Editing a minibinder against phosphoribosyl-AMP cyclohydrolase

The starting design was a 63-residue minibinder that laid two helices and their connecting loop against phosphoribosyl-AMP cyclohydrolase from Bacillota. All structures and changes in binding described here were computed, and none was measured.

Target: MVKLMAGEIINENEFVAVPFQAEISWDELKKDASGLVPCIVQDYKTGQVLMLAYMNEAAYLETAATGTMCYYSRSRNSRWLKGETSGHFQYVKSLYADCDKDTLLAKVAQKGAACHTGSYSCFFNKITE

Starting design: PNYSKAHYGWVPMLALLKELLGKAKDPNELHFEPEEYRQEYIRILKANIKRVKAAIKAEKAKQ

Modelled complex:
């Protein structure tokens, strides 16, 4: 049975990027040894975990100003705007810090794939049988 | 002091958005492939600049 009743469907454009004022400052977050904070990214409608990436302060502030997810790429040692090479922007719907404020959870509307392989979620390599 | 909150206030956010817009228009500053993605980001930045300017004006009108 399909569970797409009227109460679950919101008549809004989900791919809308708007600025928000962060209620938790970067200084309040607990950084790892490299000065970064990990961010778990979920589809805002389904709860599917899409990817994990890291933020520095510049990425955190850019995310709030644009309403699109910006990360810090550890492999490139540089800013990574999600979608800059794929067009698969992630539109922020909500952002949470965990109880210790050392991990972020972003709920996003994602256009297309999170993964460079074309997969909607990066978590597709099943280890269990 | 709330210097971290000053980074999240509308005025410093407007400054950041304008800086990002300038960089987004310069291919030597921000890299996009294909070019249509650059234009989408520019569209977002311009829209948010308008929104933040309106928020600043609204706050000043309450003073």
């Amino acid at each position: 049975m399909v569970k797409l009743m009227a109460g679950e469907i919101i008549n809004e454009n989900e791919f809308v990027a708007v600025p928000f004022q962060a209620e938790i400052s970067w200084d309040e977050l607990k950084k790892d040894a490299s000065g970064l904070v990990p961010c778990i990214v979920q589809d805002y409608k389904t709860g599917q975990v899409l990817m994990l990436a890291y933020m520095n302060e510049a990425a955190y502030l850019e995310t709030a100003a644009t309403g699109t997810m910006c990360y810090y790429s550890r492999s490139r040692n540089s800013r990574w705007l999600k979608g800059e090479t794929s067009g698969h922007f992630q539109y922020v719907k909500s952002l949470y810090a965990d109880c210790d404020k050392d991990t972020l959870l972003a709920k996003v509307a994602q256009k297309g794939a999170a993964c460079h392989t074309g997969s909607y979620s990066c978590f597709f390599n099943k280890i269990t049988e | 002091p709330n210097y971290s909150k000053a980074h999240y206030g509308w005025v410093p956010m407007l400054a950041l958005l304008k800086e990002l817009l300038g960089k987004a228009k310069d291919p030597n500053e921000l890299h996009f492939e294909p070019e249509e993605y650059r234009q989408e980001y520019i569209r977002i930045l311009k829209a948010n600049i308008k929104r933040v300017k309106a928020a600043i004006k609204a706050e000043k009108a309450k003073q």

On the binder's first helix, Tyr8 lay against target Ser25, Tyr60 and Leu61, and Trp10 against target Pro19 and Gln21. Binder Met13, Leu16, Leu17 and Leu20 covered a target helix from Leu61 to Ala65. In the binder's loop, Leu30 and Phe32 rested on target Arg79, Leu81 and Glu84, and binder Glu33 paired its backbone with that of Glu84.

The second helix mixed packing with hydrogen bonds. Binder Tyr37 bonded to the backbone of target Ser86, Tyr41 to target Glu62, Asn48 to the backbone of target Ala65 and Thr66, and Arg51 to the backbone of target Ala17. Each step was made on the best design so far, the incumbent.

1. M13S+L17I+H31N sent computed binding sharply down. Binder Met13 had covered target Ala64 and Ala65, whereas the short serine only grazed Ala65. Binder Ile17 still met that alanine, and position 31 remained peripheral. Lost nonpolar cover was a plausible cause, though the edits could not be separated. The starting design remained the incumbent.

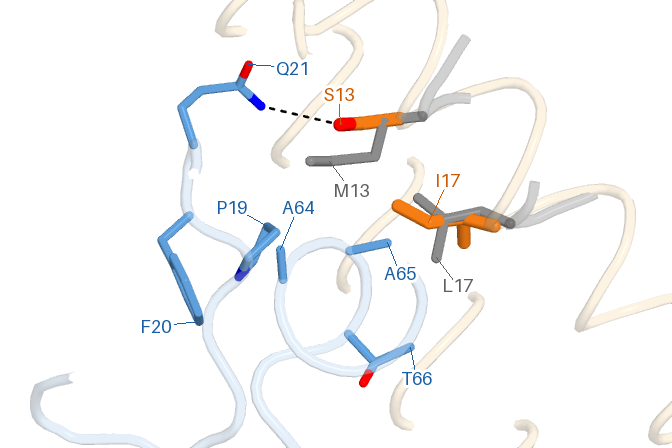
M13S and L17I near target Ala64, Ala65 and Thr66, with old side chains gray, new ones orange and target residues blue. The close-ups each come from a single predicted structure, whose polar contacts are dashed; the description keeps to bonds found in a majority of the models.

2. With F32K+E33A+N48W, computed binding fell steeply. No reliable bound structure emerged, leaving only the old contacts to go on. Lysine may have suited target Leu81 less well than phenylalanine, and tryptophan was probably too bulky where binder Asn48 had approached the target backbone.

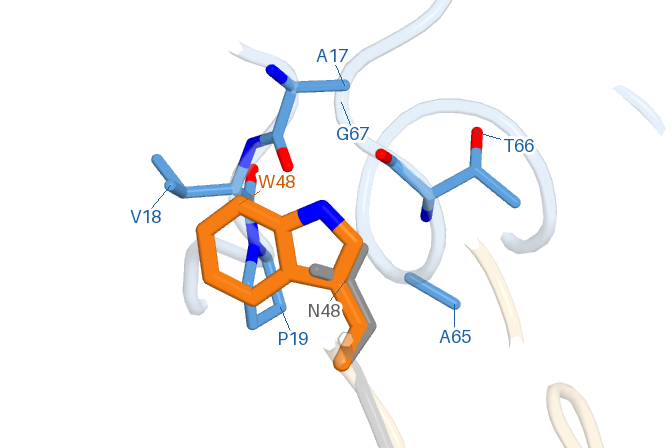
N48W overlaid on the earlier design's pose, beside target Pro19, Ala65 and Thr66.

3. E40K+R51Y lowered computed binding. Binder Lys40 stayed on target Phe89 and added a hydrogen bond to the backbone of target Gly87. Binder Tyr51 still lay against target Val18 and Pro19 but lacked the arginine's bond to target Ala17, a loss that may have outweighed the gain.

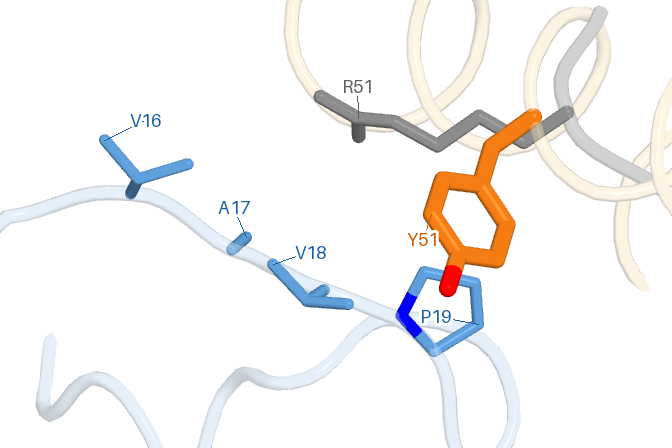
R51Y beside target Ala17, Val18 and Pro19.

4. After L20F+L30K+E40D, computed binding went down. Binder Phe20 met target Glu62 as the leucine had. Binder Lys30, however, let go of target Arg79, perhaps through repulsion between like charges, and the shorter Asp40 scarcely reached target Phe89.

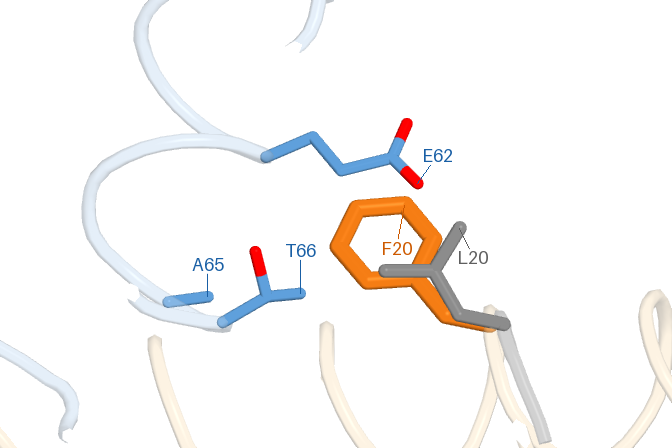
L20F with target Glu62, Ala65 and Thr66.

5. Y3H+Y37H+I44D reduced computed binding. Binder position 3 made no lasting contact in either form. His37 traded the tyrosine's bond to target Ser86 for bonds to the backbone of target Thr85 and Gly87, and binder Glu40 found polar partners in target Tyr91 and Lys111. Binder Asp44 put a charge against the nonpolar target Ala17, which may have cost more than those bonds returned.

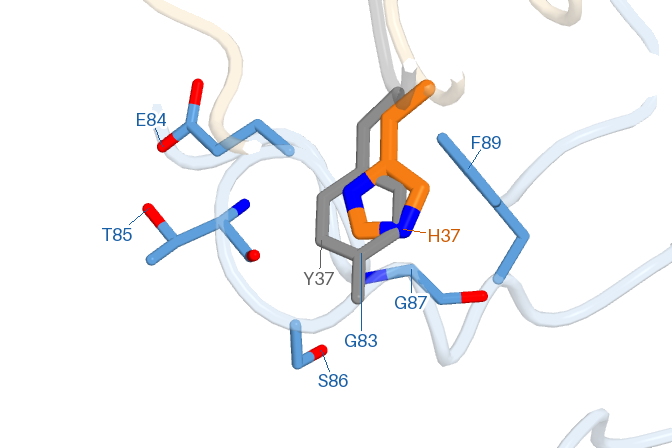
Y37H beside target Thr85, Ser86, Gly87 and Phe89.

6. For M13F+R51F, computed binding dropped. Binder Phe13 preserved the packing on target Ala64 and Ala65, and Phe51 that on target Val18 and Pro19. As in step 3, the bond to target Ala17 disappeared, suggesting that a ring replaced only the nonpolar part of the arginine's role.

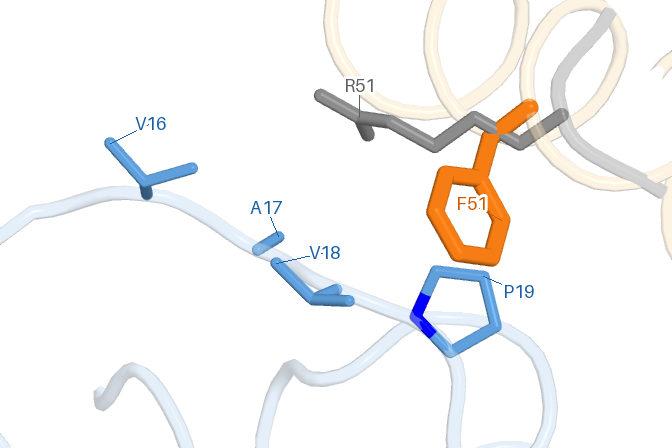
R51F with target Ala17, Val18 and Pro19.

7. S4Q+L16E+R51I took computed binding down. Binder position 4 stayed marginal, while Glu16 kept contact with target Leu61 and bonded to the backbone of target Glu62. Binder Ile51 retained only target Pro19, so the missing arginine was again a likely contributor.

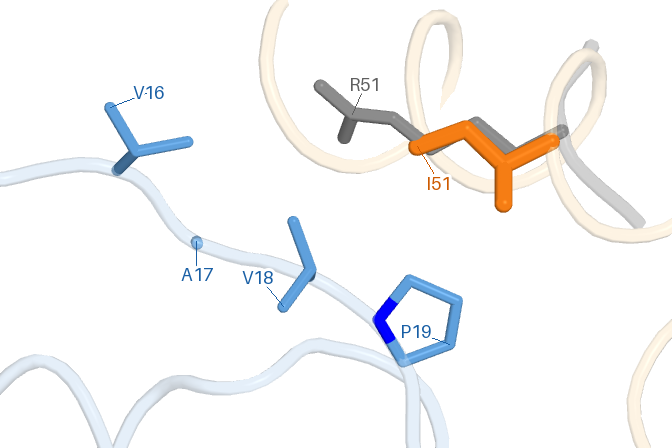
R51I near target Ala17, Val18 and Pro19.

8. L17F+E40R brought a large fall in computed binding. The binder could not be placed with confidence, so no new contacts explained the result. A ring at binder position 17 might have crowded target Ala65, where the leucine had rested.

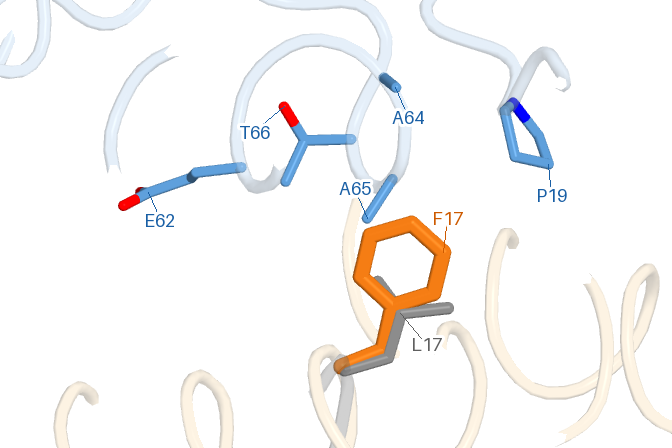
L17F superimposed on the earlier design's pose, near target Ala64, Ala65 and Thr66.

9. With H7V+I44F+N48Q, computed binding went far down. Binder position 7 remained off the interface. Phe44 spread onto target Thr66 and Thr68, and Gln48 bonded to the target backbone at Ala17 and Thr66 instead of Ala65 and Thr66. Meanwhile the binder's loop lost its packing on target Arg79 and Leu81 and its backbone bond to target Glu84. The larger side chains may have shifted the binder, gaining local contacts at the loop's expense.

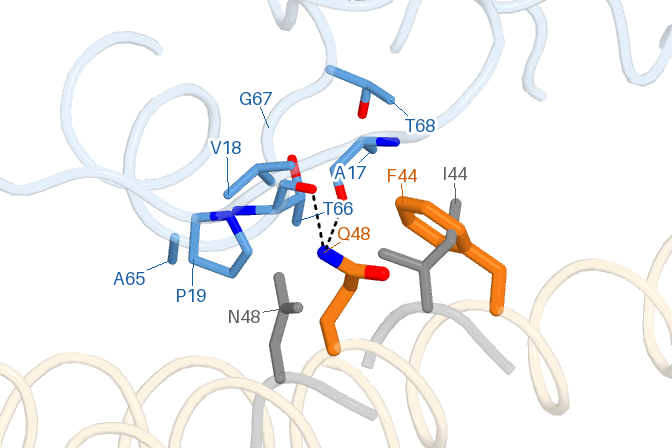
N48Q and I44F with target Ala17, Pro19, Ala65, Thr66 and Thr68.

10. Y41F+L45A+N48H cut computed binding severely, and no dependable pose was found. Binder Leu45 had only brushed target Thr66, so the other edits seemed likelier causes. One removed the hydroxyl that had bonded to target Glu62, and the other replaced the amide that had held the target backbone.

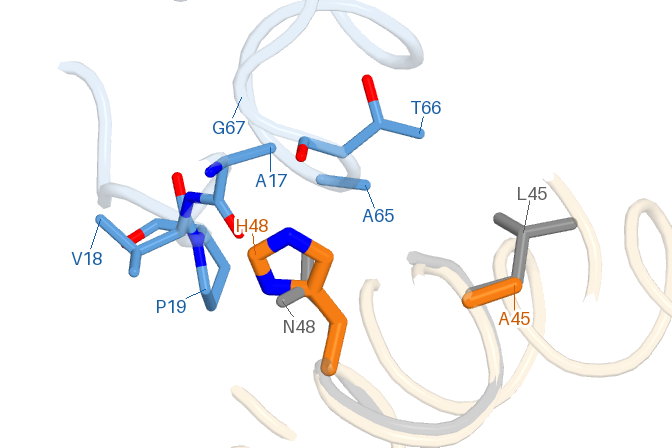
N48H and L45A laid onto the earlier design's pose, beside target Pro19, Ala65 and Thr66.

11. S4A+N48L moved computed binding down. Binder Leu48, close to asparagine in size, packed against target Ala17, Pro19 and Thr66 but could not form side-chain hydrogen bonds. Because binder Ser4 had hardly engaged the target, this was the clearest suggestion that the asparagine's polar end mattered.

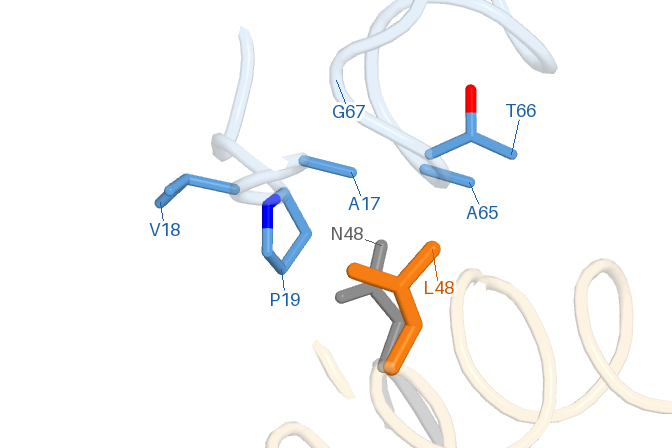
N48L among target Ala17, Pro19, Ala65 and Thr66.

12. With H7Y+G9E+W10Y, computed binding went up. Binder Glu9 hydrogen-bonded to target Gln21, which the glycine had only skimmed, and the backbone of binder Ala6 bonded to it too. Tyr10 stayed on that glutamine but left target Pro19, and binder Tyr7 made no stable contact. Binder Tyr8 lost its contacts with target Ser25, Trp26 and Leu61. Better pairing with the glutamine's amide plausibly outweighed these losses, although no edit could be credited alone. All three were carried into the new incumbent.

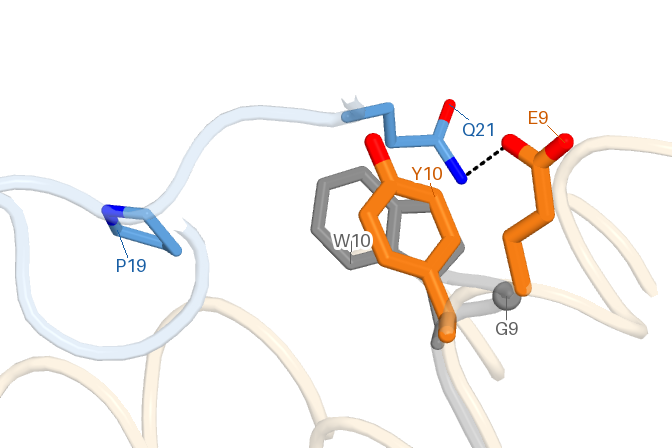
W10Y and G9E beside target Pro19 and Gln21.

13. E33D+P34A sent computed binding sharply up. Binder Asp33 kept the backbone bond to target Glu84 and added packing on target Thr85, while binder Ile44 reached target Thr66. Binder Ala34, like the proline, had no lasting contact. These modest changes did not fully explain so large a gain, though removing the rigid proline may have let the loop settle better. Both edits joined the incumbent.

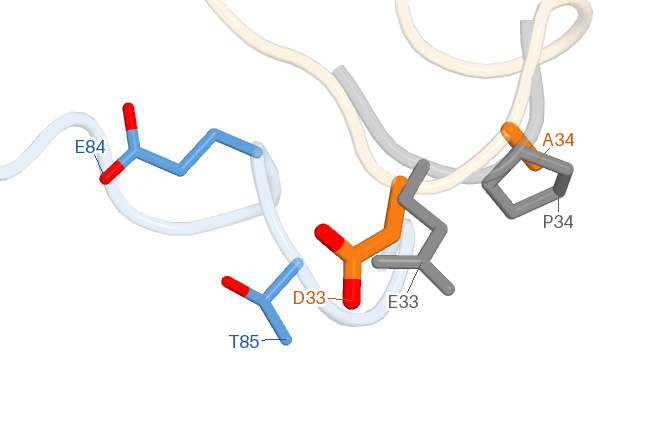
E33D and P34A beside target Glu84 and Thr85.

14. After L16Y+L45R, computed binding dropped a long way. Binder Tyr16 left target Leu61 for Glu62 and Ala65, hydrogen-bonding to the glutamate, and binder Arg45 bonded to target Thr68. Yet binder Leu17, Leu30 and Phe32 lost target Ala65, Arg79 and Leu81, respectively. As in step 9, new helix contacts seemed to have come at the price of loop packing.

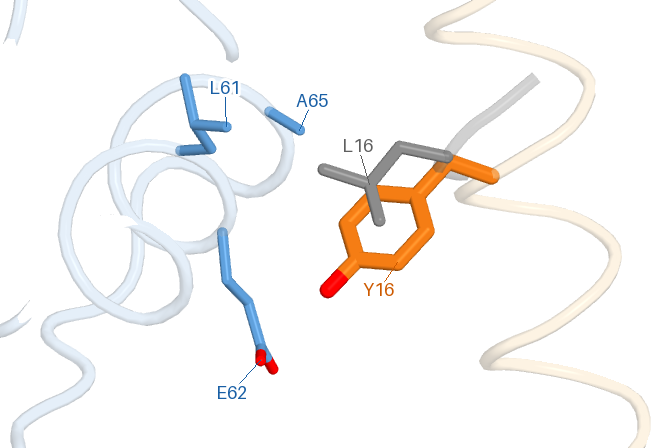
L16Y with target Leu61, Glu62 and Ala65.

15. E9M+L17V drove computed binding steeply down. The pose was too uncertain to read. Methionine could not have reproduced the glutamate's bond to target Gln21, and the shorter, branched valine may have fitted poorly against target Ala65.

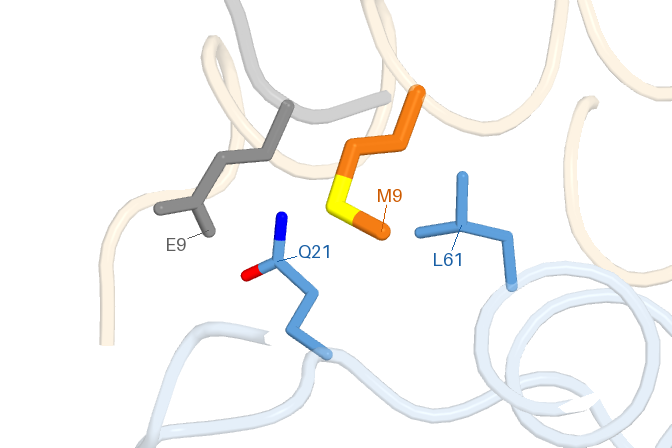
E9M overlaid on the earlier design's pose, with target Gln21 and Leu61.

16. For M13H+Y41F, computed binding was far lower. Binder Phe41 kept the packing on target Thr66, Leu81 and Phe89 but lost the hydrogen bond to target Glu62. Binder His13 set a polar ring against target Ala64 and Ala65, and binder Glu9 lost its bond to target Gln21. Any of these changes could have contributed.

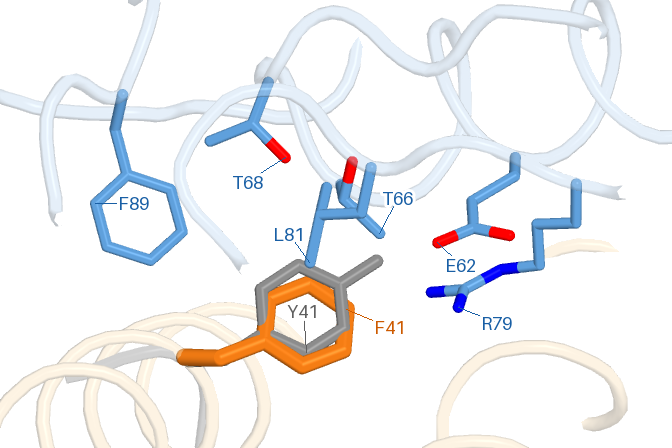
Y41F among target Glu62, Thr66, Leu81 and Phe89.

17. L17W+L30W+D33T greatly reduced computed binding. With no trustworthy placement, the cause stayed uncertain. The tryptophans may have been too large for the sites the leucines had occupied on target Ala65 and Arg79.

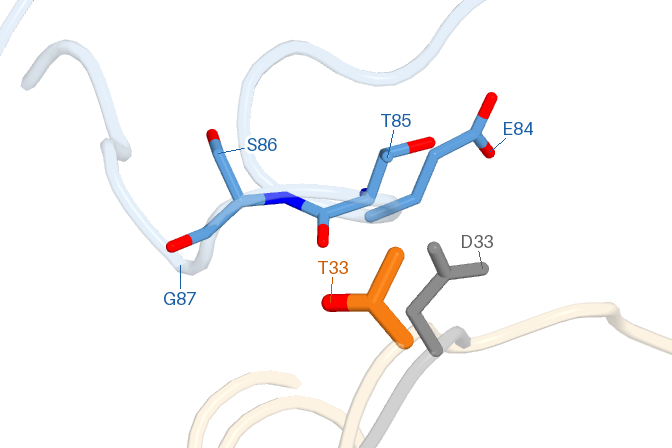
D33T superimposed on the earlier design's pose, near target Glu84, Thr85 and Ser86.

18. With M13W+N48F, computed binding fell heavily, again without a reliable pose. Phenylalanine lacked the asparagine's bonding groups, and both edits added bulk near target Ala65, where there was probably little room.

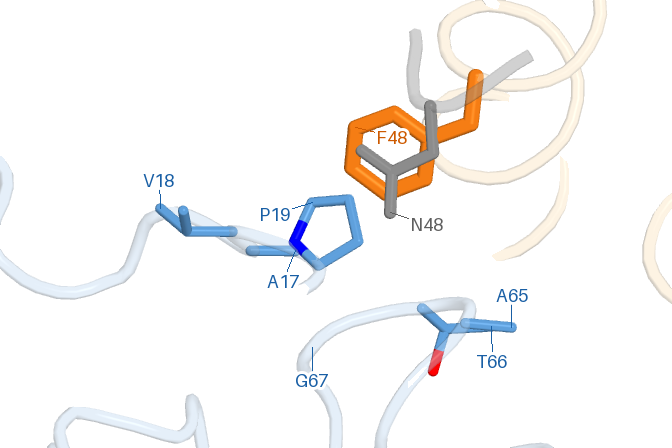
N48F beside target Pro19, Ala65 and Thr66.

The best design was the incumbent from step 13, carrying H7Y+G9E+W10Y+E33D+P34A. Its computed binding was far above that of the start, and its interface was predicted with confidence.

Final design: PNYSKAYYEYVPMLALLKELLGKAKDPNELHFDAEEYRQEYIRILKANIKRVKAAIKAEKAKQ

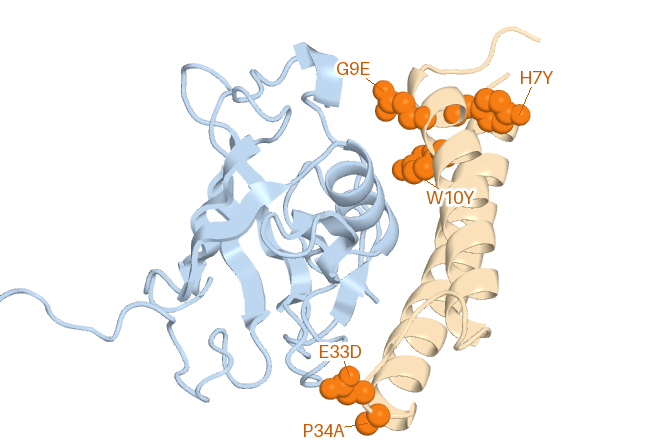
The whole final complex, with the target pale blue, the binder pale orange and side chains that differ from the start as orange spheres.

On the binder's first helix, the predictions favored moderately sized nonpolar side chains against the target helix: Met13, Leu16, Leu17 and Leu20. Beside them, binder Glu9 and Tyr10 offered a polar partner and a ring to target Gln21. In the binder's loop, they favored hydrophobic Leu30 and Phe32 on target Arg79 and Leu81, followed by Asp33 and Ala34, with the backbone bond to target Glu84 intact.

On the binder's second helix, they favored nonpolar Ile44 on target Ala17 and Thr66, surrounded by residues that both packed and hydrogen-bonded. Binder Tyr37, Asn48 and Arg51 held the target backbone, Glu40 reached target Tyr91, and Tyr41 held target Glu62.

Every variant that replaced binder Met13, Leu17, Glu40, Tyr41, Asn48 or Arg51 had lower computed binding, although each carried other edits too. With that caution, the predictions argued against adding bulk near target Ala65, trading those hydrogen-bonding groups for packing alone, and gaining helix contacts at the cost of the loop's hold on the target.